Designing a minibinder against APOBEC-3H

The target is the DNA dC->dU-editing enzyme APOBEC-3H, from Laurasiatheria.

Target sequence: MNPLQEVIFCRQFGNQHRVPKPYYRRKTYLCYQLKLPEGTLIHKDCLRNKKKRHAEMCFIDKIKALTRDTSQRFEIICYITWSPCPFCAEELVAFVKDNPHLSLRIFASRLYVHWRWKYQQGLRHLHASGIPVAVMSLPEFEDCWRNFVDHQDRSFQPWPNLDQYSKSIKRRLGKILTPLNDLRNDFRNLKLE

Starting binder: MDNEKFRKLDVYERYEYAKKHGYDANTDFRKFGLSEEDAEDLARFIRMMVEENLSLEDVHFPK

Here is the predicted structure of the unmutated complex.
């Protein structure tokens, strides 16, 4: 695995609502650890979107190749810069259902297109299918820094307001993952205009 | 603007129109011919932009 450069990590995993000036593109990076249940690290890698294939799909391809032994349990922790789109959410659900020897947890730094209903439904489906989806906070950023960044033995220096942004994003995810009697059912019961 | 033209706009263009004409997140955008889902998505987008004090430059989702 080639480690991420520090500047790339800070830009791509940055959880600020606004991209600082000068503007840079916030892409999908997916950093994962594949472990045995007792904690032995089997493999780790950082993946990016490709022109024709999202990082989540590349992740599925890699994990399939590494976990063919269905008699062995594997645990996977993913740190992803953008939460999965609806298609990738459905593919991740199908993948985990087809591979019950795998345990998958997802930590996202930012919520991708969270204002659209279909994107919210994808996250709900991941949650309902037993795939924990959470927002990265300082411990997750530190773990990601330690394991995936060319840090040259420096400790992670959090960017300003990291915790405040994380808390805001966590509140939004919490509202999205509210039980089925959520805001959409409330709108129907209240009658729109 | 007629409903056909409004339906052809992307969410960013719809937001600019709403902002220019004083529509807010409480507006029922089905009056512009949008489906219930698209109208609710637009309302949520407008709410996000206001509550987080964002400009369109801030909301790039290129994935």
């Amino acid at each position: 695995m080639n480690p991420l450069q520090e500047v790339i990590f800070c830009r791509q995993f940055g959880n600020q609502h606004r991209v600082p000036k000068p503007y840079y593109r916030r892409k999908t990076y997916l950093c994962y650890q594949l472990k045995l249940p007792e904690g032995t690290l089997i493999h780790k890698d950082c993946l990016r979107n490709k022109k024709k294939r999202h990082a989540e799909m590349c992740f599925i391809d890699k994990i399939k190749a590494l976990t063919r032994d269905t008699s062995q349990r594997f645990e996977i922790i993913c740190y992803i810069t953008w939460s999965p789109c609806p298609f990738c959410a459905e593919e991740l659900v199908a993948f985990v259902k087809d591979n019950p020897h795998l345990s998958l947890r997802i930590f996202a730094s930012r919520l991708y297109v969270h204002w659209r209903w279909k994107y919210q439904q994808g996250l709900r489906h991941l949650h309902a299918s037993g795939i924990p989806v959470a927002v990265m906070s300082l411990p997750e950023f530190e773990d990601c820094w330690r394991n995936f960044v060319d840090h040259q033995d420096r400790s992670f220096q959090p960017w300003p307001n990291l915790d405040q942004y994380s808390k805001s994003i966590k509140r939004r995810l919490g509202k999205i993952l509210t039980p089925l009697n959520d805001l959409r059912n409330d709108f129907r019961n209240l009658k729109l205009e | 603007m007629d409903n056909e033209k409004f339906r052809k706009l992307d969410v960013y263009e719809r937001y600019e129109y709403a902002k220019k004409h004083g529509y807010d997140a409480n507006t029922d955008f089905r009056k512009f011919g949008l489906s219930e889902e698209d109208a609710e998505d637009l309302a949520r987008f407008i709410r996000m932009m206001v509550e987080e004090n964002l400009s369109l430059e801030d909301v790039h989702f290129p994935k």

Structures and outcomes alike are computed rather than measured, with each mutation's effect inferred from a modelled interface.

1. What do R44->I and K63->W do to the starting binder, our reference? Binder R44 rests on target W115 and hydrogen-bonds to its backbone. Binder K63 forms a salt bridge with target E56, touches H54 and Y112, and hydrogen-bonds with N49 and S83. Prediction: The predicted effect is negative, and the variant cannot be placed reliably. Losing polar contacts may be the cause, though neither mutation is tested alone.

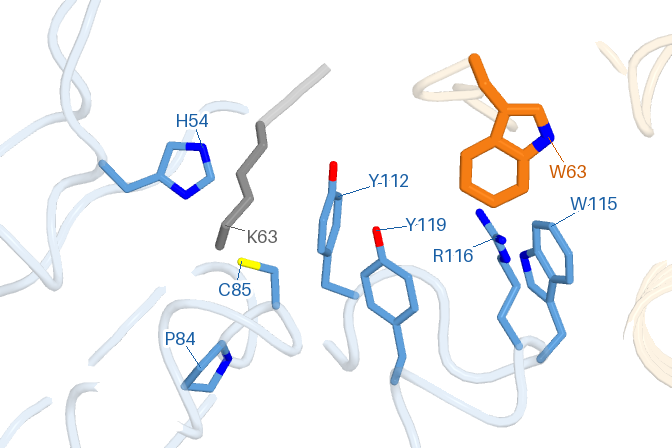
K63->W overlaid on the reference pose near target H54, P84 and Y112, with the old side chain gray, the new one orange and target residues blue. Throughout, dashed lines are the polar contacts of just the one model drawn; the text goes by what most predictions agree on, which may be fewer bonds.

2. How does the binder fare with F45->M and N53->Q? Its F45 lies against target W115, while its N53 has no steady partner. Prediction: Predicted affinity falls sharply, and the binding mode is uncertain. Flexible methionine may be a poor substitute for a flat ring beside tryptophan, but the loop mutation could also contribute.

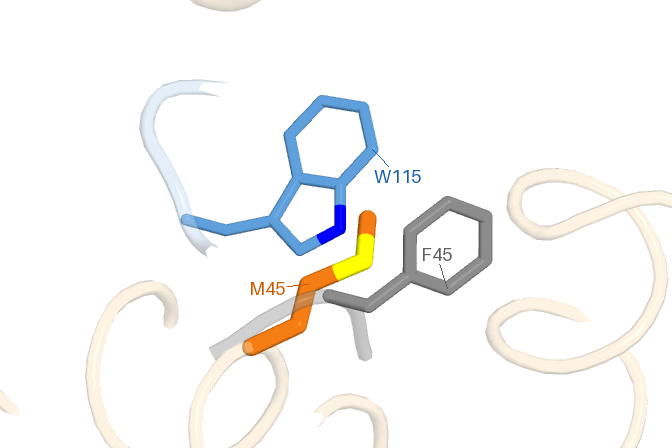
F45->M beside target W115.

3. What follows from E52->T with K63->L? Binder E52 pairs with the opposite charge of target R172, as binder K63 does with target E56. Prediction: Predicted affinity is far lower, with no dependable pose. Neither new side chain can form a salt bridge, which plausibly explains the combined loss.

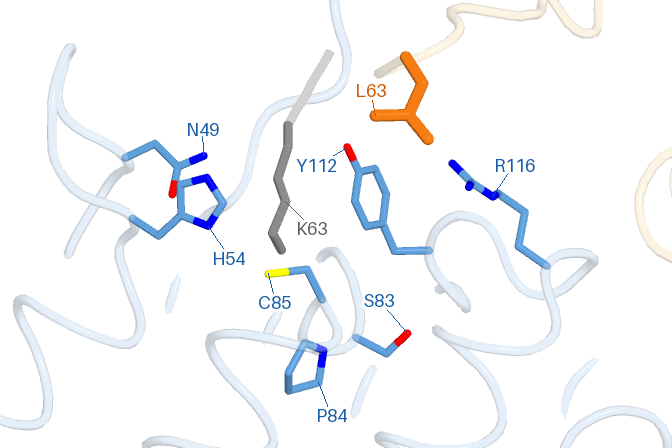
K63->L overlaid on the reference pose near target N49, H54 and Y112.

4. What about H60->D alone, where the binder's histidine leans on target Y23? Prediction: Predicted affinity falls. The aspartate keeps that contact and adds salt bridges to target R25 and R110, packing against W82 and a backbone hydrogen bond with H17. Binder D41 loses touch with target W115, but the contacts do not readily explain the decline.

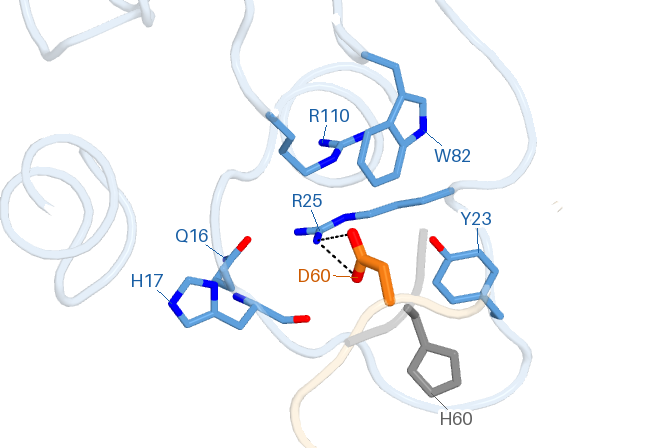
H60->D near target Y23, R25 and R110, with the old binder overlaid on the new pose.

5. Does F61->Y change anything? Binder F61 sits against target W82, Y112 and V113, and its backbone hydrogen-bonds to Y112. Prediction: Predicted affinity rises greatly, and this variant becomes the reference. Tyrosine keeps the same partners, while the pose shifts and binder D41 loses its salt bridge to target R116. The added hydroxyl may let the ring settle better among the target's aromatic residues, though no new contact here accounts for the gain.

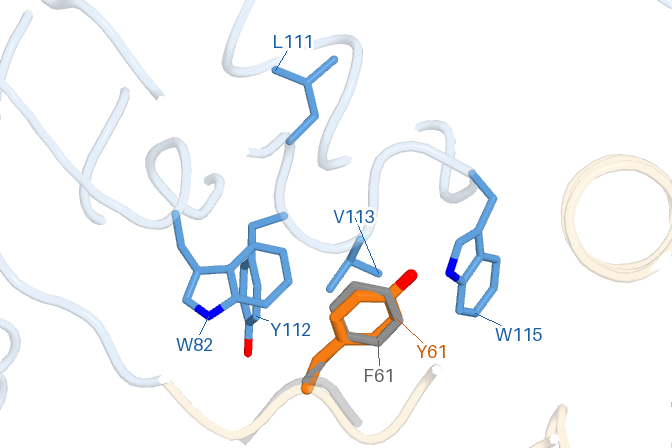
F61->Y among target W82, Y112, V113 and W115.

6. With Y61 carried forward, what do E40->I and P62->R do? Binder E40 touches target F187, and binder P62 rests against target R25. Prediction: The predicted effect is negative. Both contacts persist, but the new arginine puts positive charge beside target R25, so repulsion is a likely cost. Binder V11 and D41 also stop packing against target W115, while binder Y61 gains that contact and loses its hydrogen bond to target Y112.

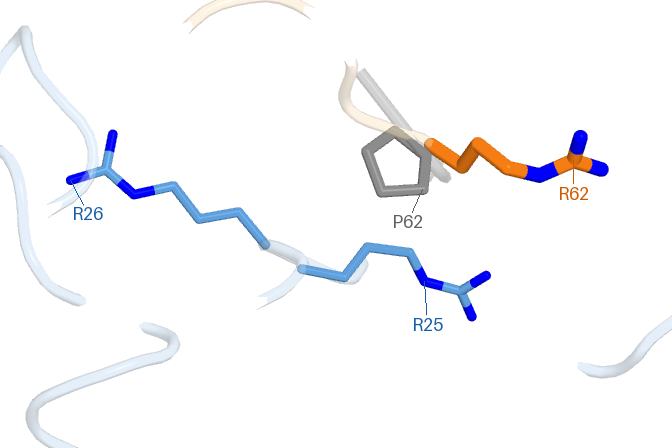
P62->R beside target R25 and R26.

7. How do D41->E and K63->H fare together? Binder D41 fits against target W115 and R116 and hydrogen-bonds to the W117 backbone. Binder K63 reaches target N49, E56 and Y112. Prediction: Predicted affinity falls steeply, and no trustworthy complex emerges. Glutamate may be too long for the backbone bond, and the shorter, mostly neutral histidine is unlikely to replace lysine's salt bridge.

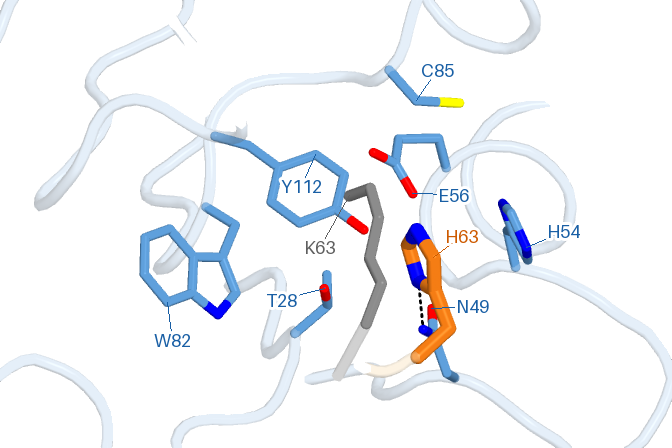
K63->H near target N49, H54, E56 and Y112.

8. What happens with E57->I and D58->G in the binder's loop? E57 forms a salt bridge with target K21, and D58 lies against target R18. Prediction: The predicted effect is strongly negative, leaving the binder's position unresolved. Removing acids from beside a basic target loop probably costs attraction, and glycine may also loosen the chain.

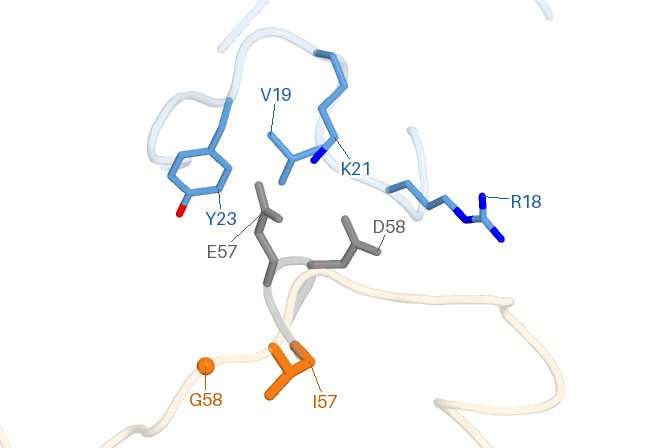
E57->I and D58->G overlaid on the reference pose near target R18, V19 and K21.

9. What if D41->E comes with H60->F? Binder D41 engages target W115, R116 and W117, whereas binder H60 now only grazes target Y23. Prediction: Predicted affinity is much lower, and the modelled arrangement is unreliable. Sharing D41->E with variant 7 casts suspicion on the longer acid, but does not isolate it.

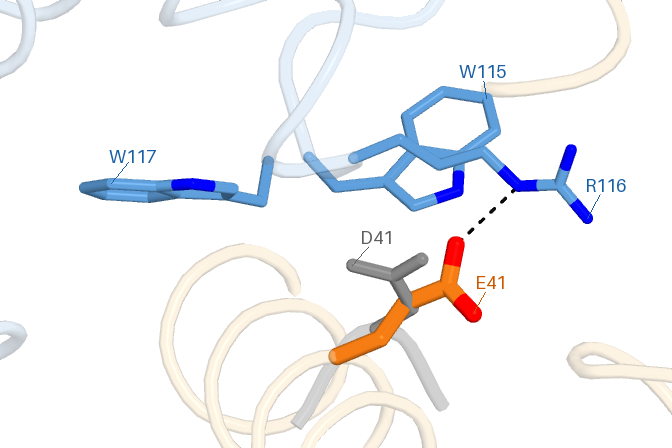
D41->E beside target W115, R116 and W117.

10. What comes of N26->L with L54->D? Binder N26 makes no lasting target contact, while binder L54 nestles against target H17 and R18. Prediction: There is a large fall in predicted affinity, with no clear pose. An acid might seem suited to a nearby arginine, yet leucine's nonpolar packing may matter more. An effect of N26->L on the binder's fold is also possible.

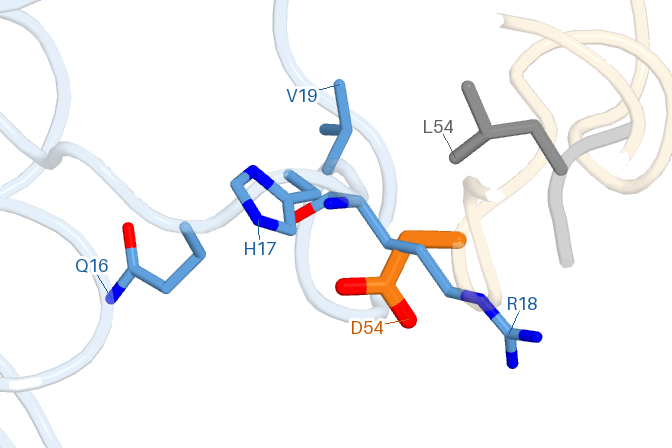
L54->D overlaid on the reference pose near target H17 and R18.

11. How does D41->E combine with Y61->F? Binder D41 meets target W115 through W117, and binder Y61 meets target W82, Y112 and V113. Prediction: Predicted affinity is far lower, and the new contacts cannot be read reliably. Undoing variant 5 could be enough to explain this, so it says little about glutamate itself.

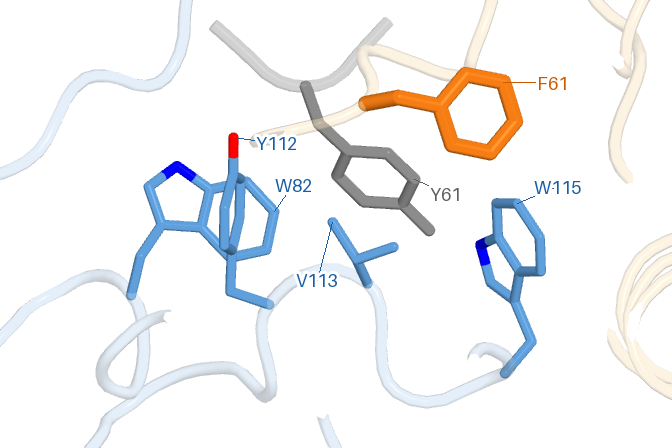
Y61->F overlaid on the reference pose among target W82, Y112 and V113.

12. What does the charge reversal E57->K do, given that binder E57 pairs with target K21? Prediction: Predicted affinity is lower. The salt bridge disappears, the pose moves, and the lysine's backbone bonds to that of target R18. Backbone hydrogen bonds from binder N53, Y61 and K63 to the target are lost too. Negative charge probably helps position this loop.

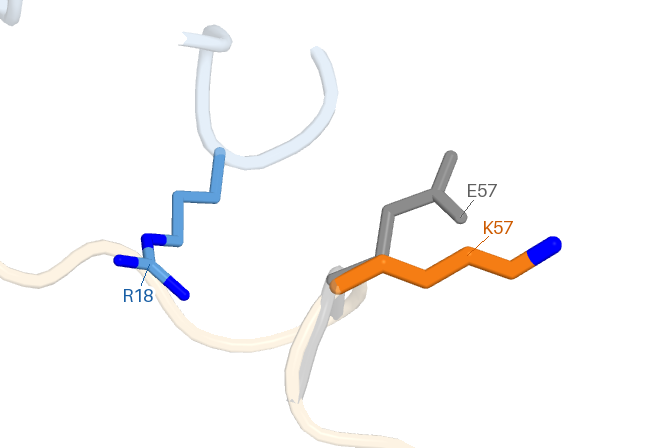
E57->K near target R18, with the old binder overlaid on the new pose.

13. Does R47->I matter, when binder R47 has no steady contact with the target? Prediction: The predicted effect is negative. Isoleucine finds no regular partner either, and binder E51 gains a salt bridge to target R172. These contacts leave the result unexplained, although isoleucine may suit the helix less well.

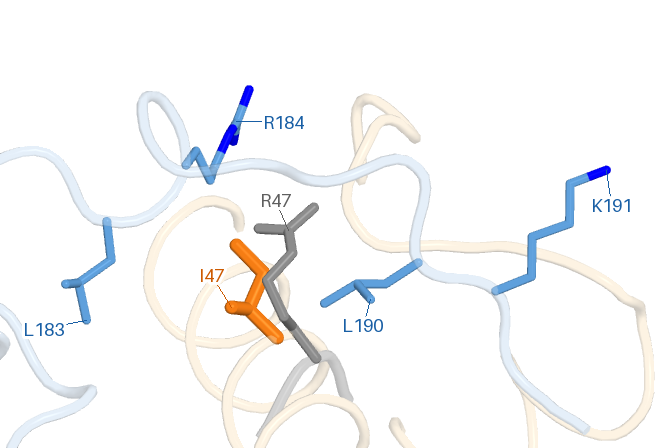
R47->I with target L183, R184, L190 and K191.

14. What results from F45->S and P62->T? Binder F45 and P62 rest on target W115 and R25, respectively. Prediction: Predicted affinity falls a long way. In a shifted pose, the serine touches target W115 and bonds to the W117 backbone, while the threonine merely brushes target R26. Binder V11, Y12 and Y15 gain packing around target W115 and R116, but binder E37 and D41 lose some of theirs. The rearrangement apparently fails to make up for the original fit.

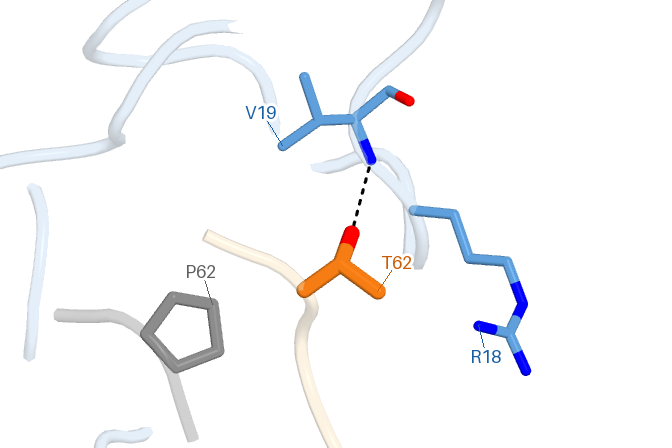
P62->T with target R18 and V19, the old binder overlaid on the new pose.

15. What is the effect of D41->F alone? Binder D41 lies beside target W115 and R116 and accepts a hydrogen bond from the W117 backbone. Prediction: The predicted effect is strongly negative, with no credible placement. Despite the nearby tryptophans, this spot probably needs a small hydrogen-bond acceptor, which also fits the variants carrying the longer glutamate.

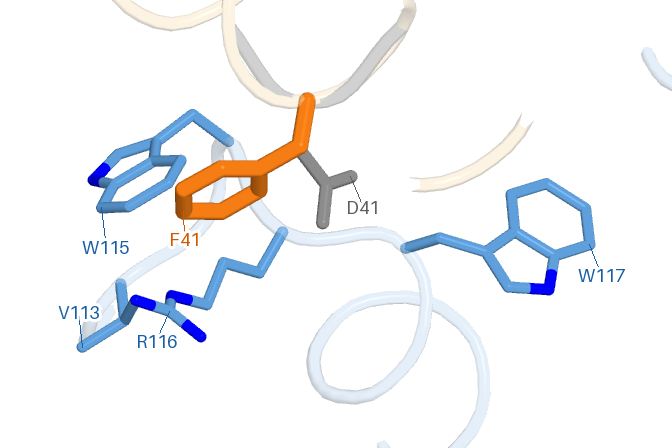
D41->F overlaid on the reference pose near target W115, R116 and W117.

16. Where do E37->D and H60->F lead? Binder E37 lies along target W117 and K118, and binder H60 lightly touches target Y23. Prediction: Predicted affinity is much lower. The aspartate only just reaches target W117, and the phenylalanine has no steady partner. The shorter acid may lack the necessary reach, but H60->F, also present in variant 9, could share the blame.

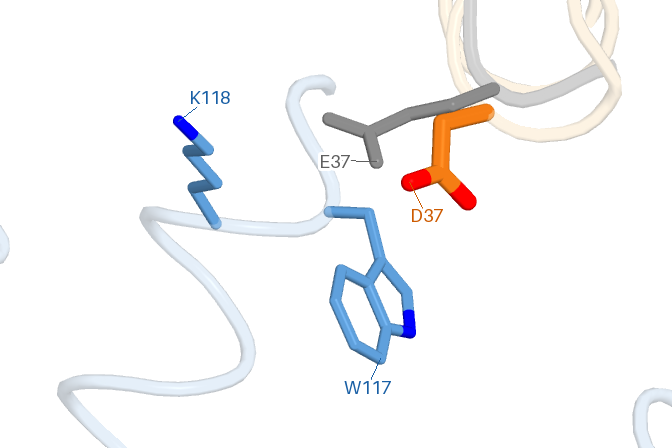
E37->D beside target W117 and K118.

17. What does an added hydroxyl do in F45->Y, where the binder's ring meets target W115? Prediction: Predicted affinity falls sharply. Tyrosine still lies against the tryptophan, so the contacts give no explanation. Burying a hydroxyl may be costly here, and the methionine and serine variants are also consistent with a preference for a wholly nonpolar ring.

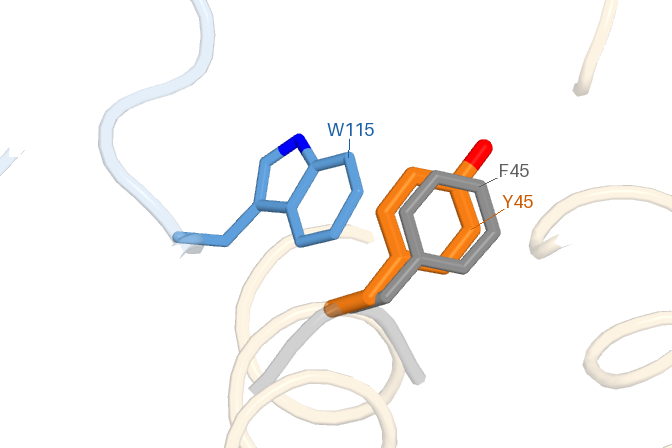
F45->Y beside target W115.

18. How does the binder respond to E40->G with A43->M? Its E40 touches target F187, while its A43 has no regular target contact. Prediction: Predicted affinity is far higher, and this variant becomes the reference. Methionine reaches target F187 and L190, while glycine only skims D186 and F187. Binder D28 and R30 also gain contact with target F187, and binder E37 with target L183. Methionine probably covers this hydrophobic patch as glycine makes room, but the credit belongs to the pair.

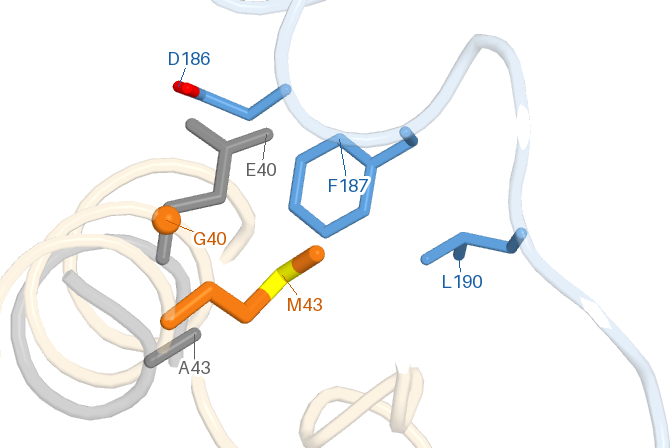
E40->G and A43->M near target D186, F187 and L190.

The best design overall carries E40->G, A43->M and F61->Y, and its predicted affinity is far higher than that of the starting binder.

Final binder: MDNEKFRKLDVYERYEYAKKHGYDANTDFRKFGLSEEDAGDLMRFIRMMVEENLSLEDVHYPK

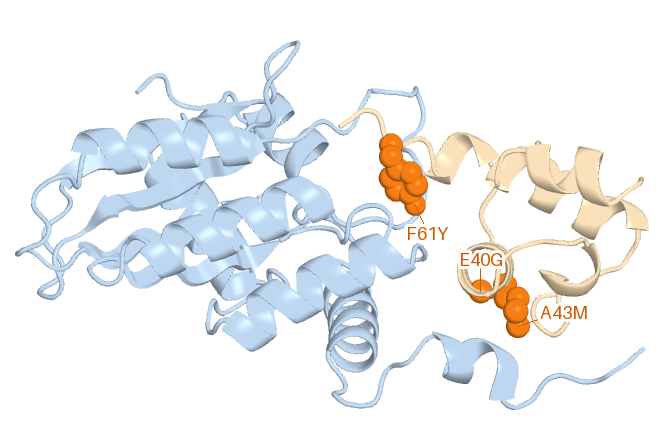
The whole final complex, with the target pale blue, the binder pale orange and side chains that differ from the start as orange spheres.

The predictions favor a binder helix fitted closely to target W115 through K118. Single mutations support aspartate at binder position 41 and phenylalanine at 45, while paired mutations suggest keeping E37 and R44. On the same helix, glycine at 40 together with methionine at 43 suits the nonpolar surface of target F187 and L190.

In the binder's tail, the predictions favor tyrosine at 61, which sits against target W82, Y112 and V113 and, in the final model, hydrogen-bonds to W115. They also favor complementary charge, most directly binder E57 opposite target K21. Evidence from pairs points to keeping binder E52 for target R172, binder K63 for target E56, and binder L54, D58 and P62 along the target's basic loop.

The changes to avoid, by these predictions, are extra bulk at binder position 41, a hydroxyl at 45, isoleucine at 47, aspartate at 60, and positive charge at 57 or, less certainly, 62.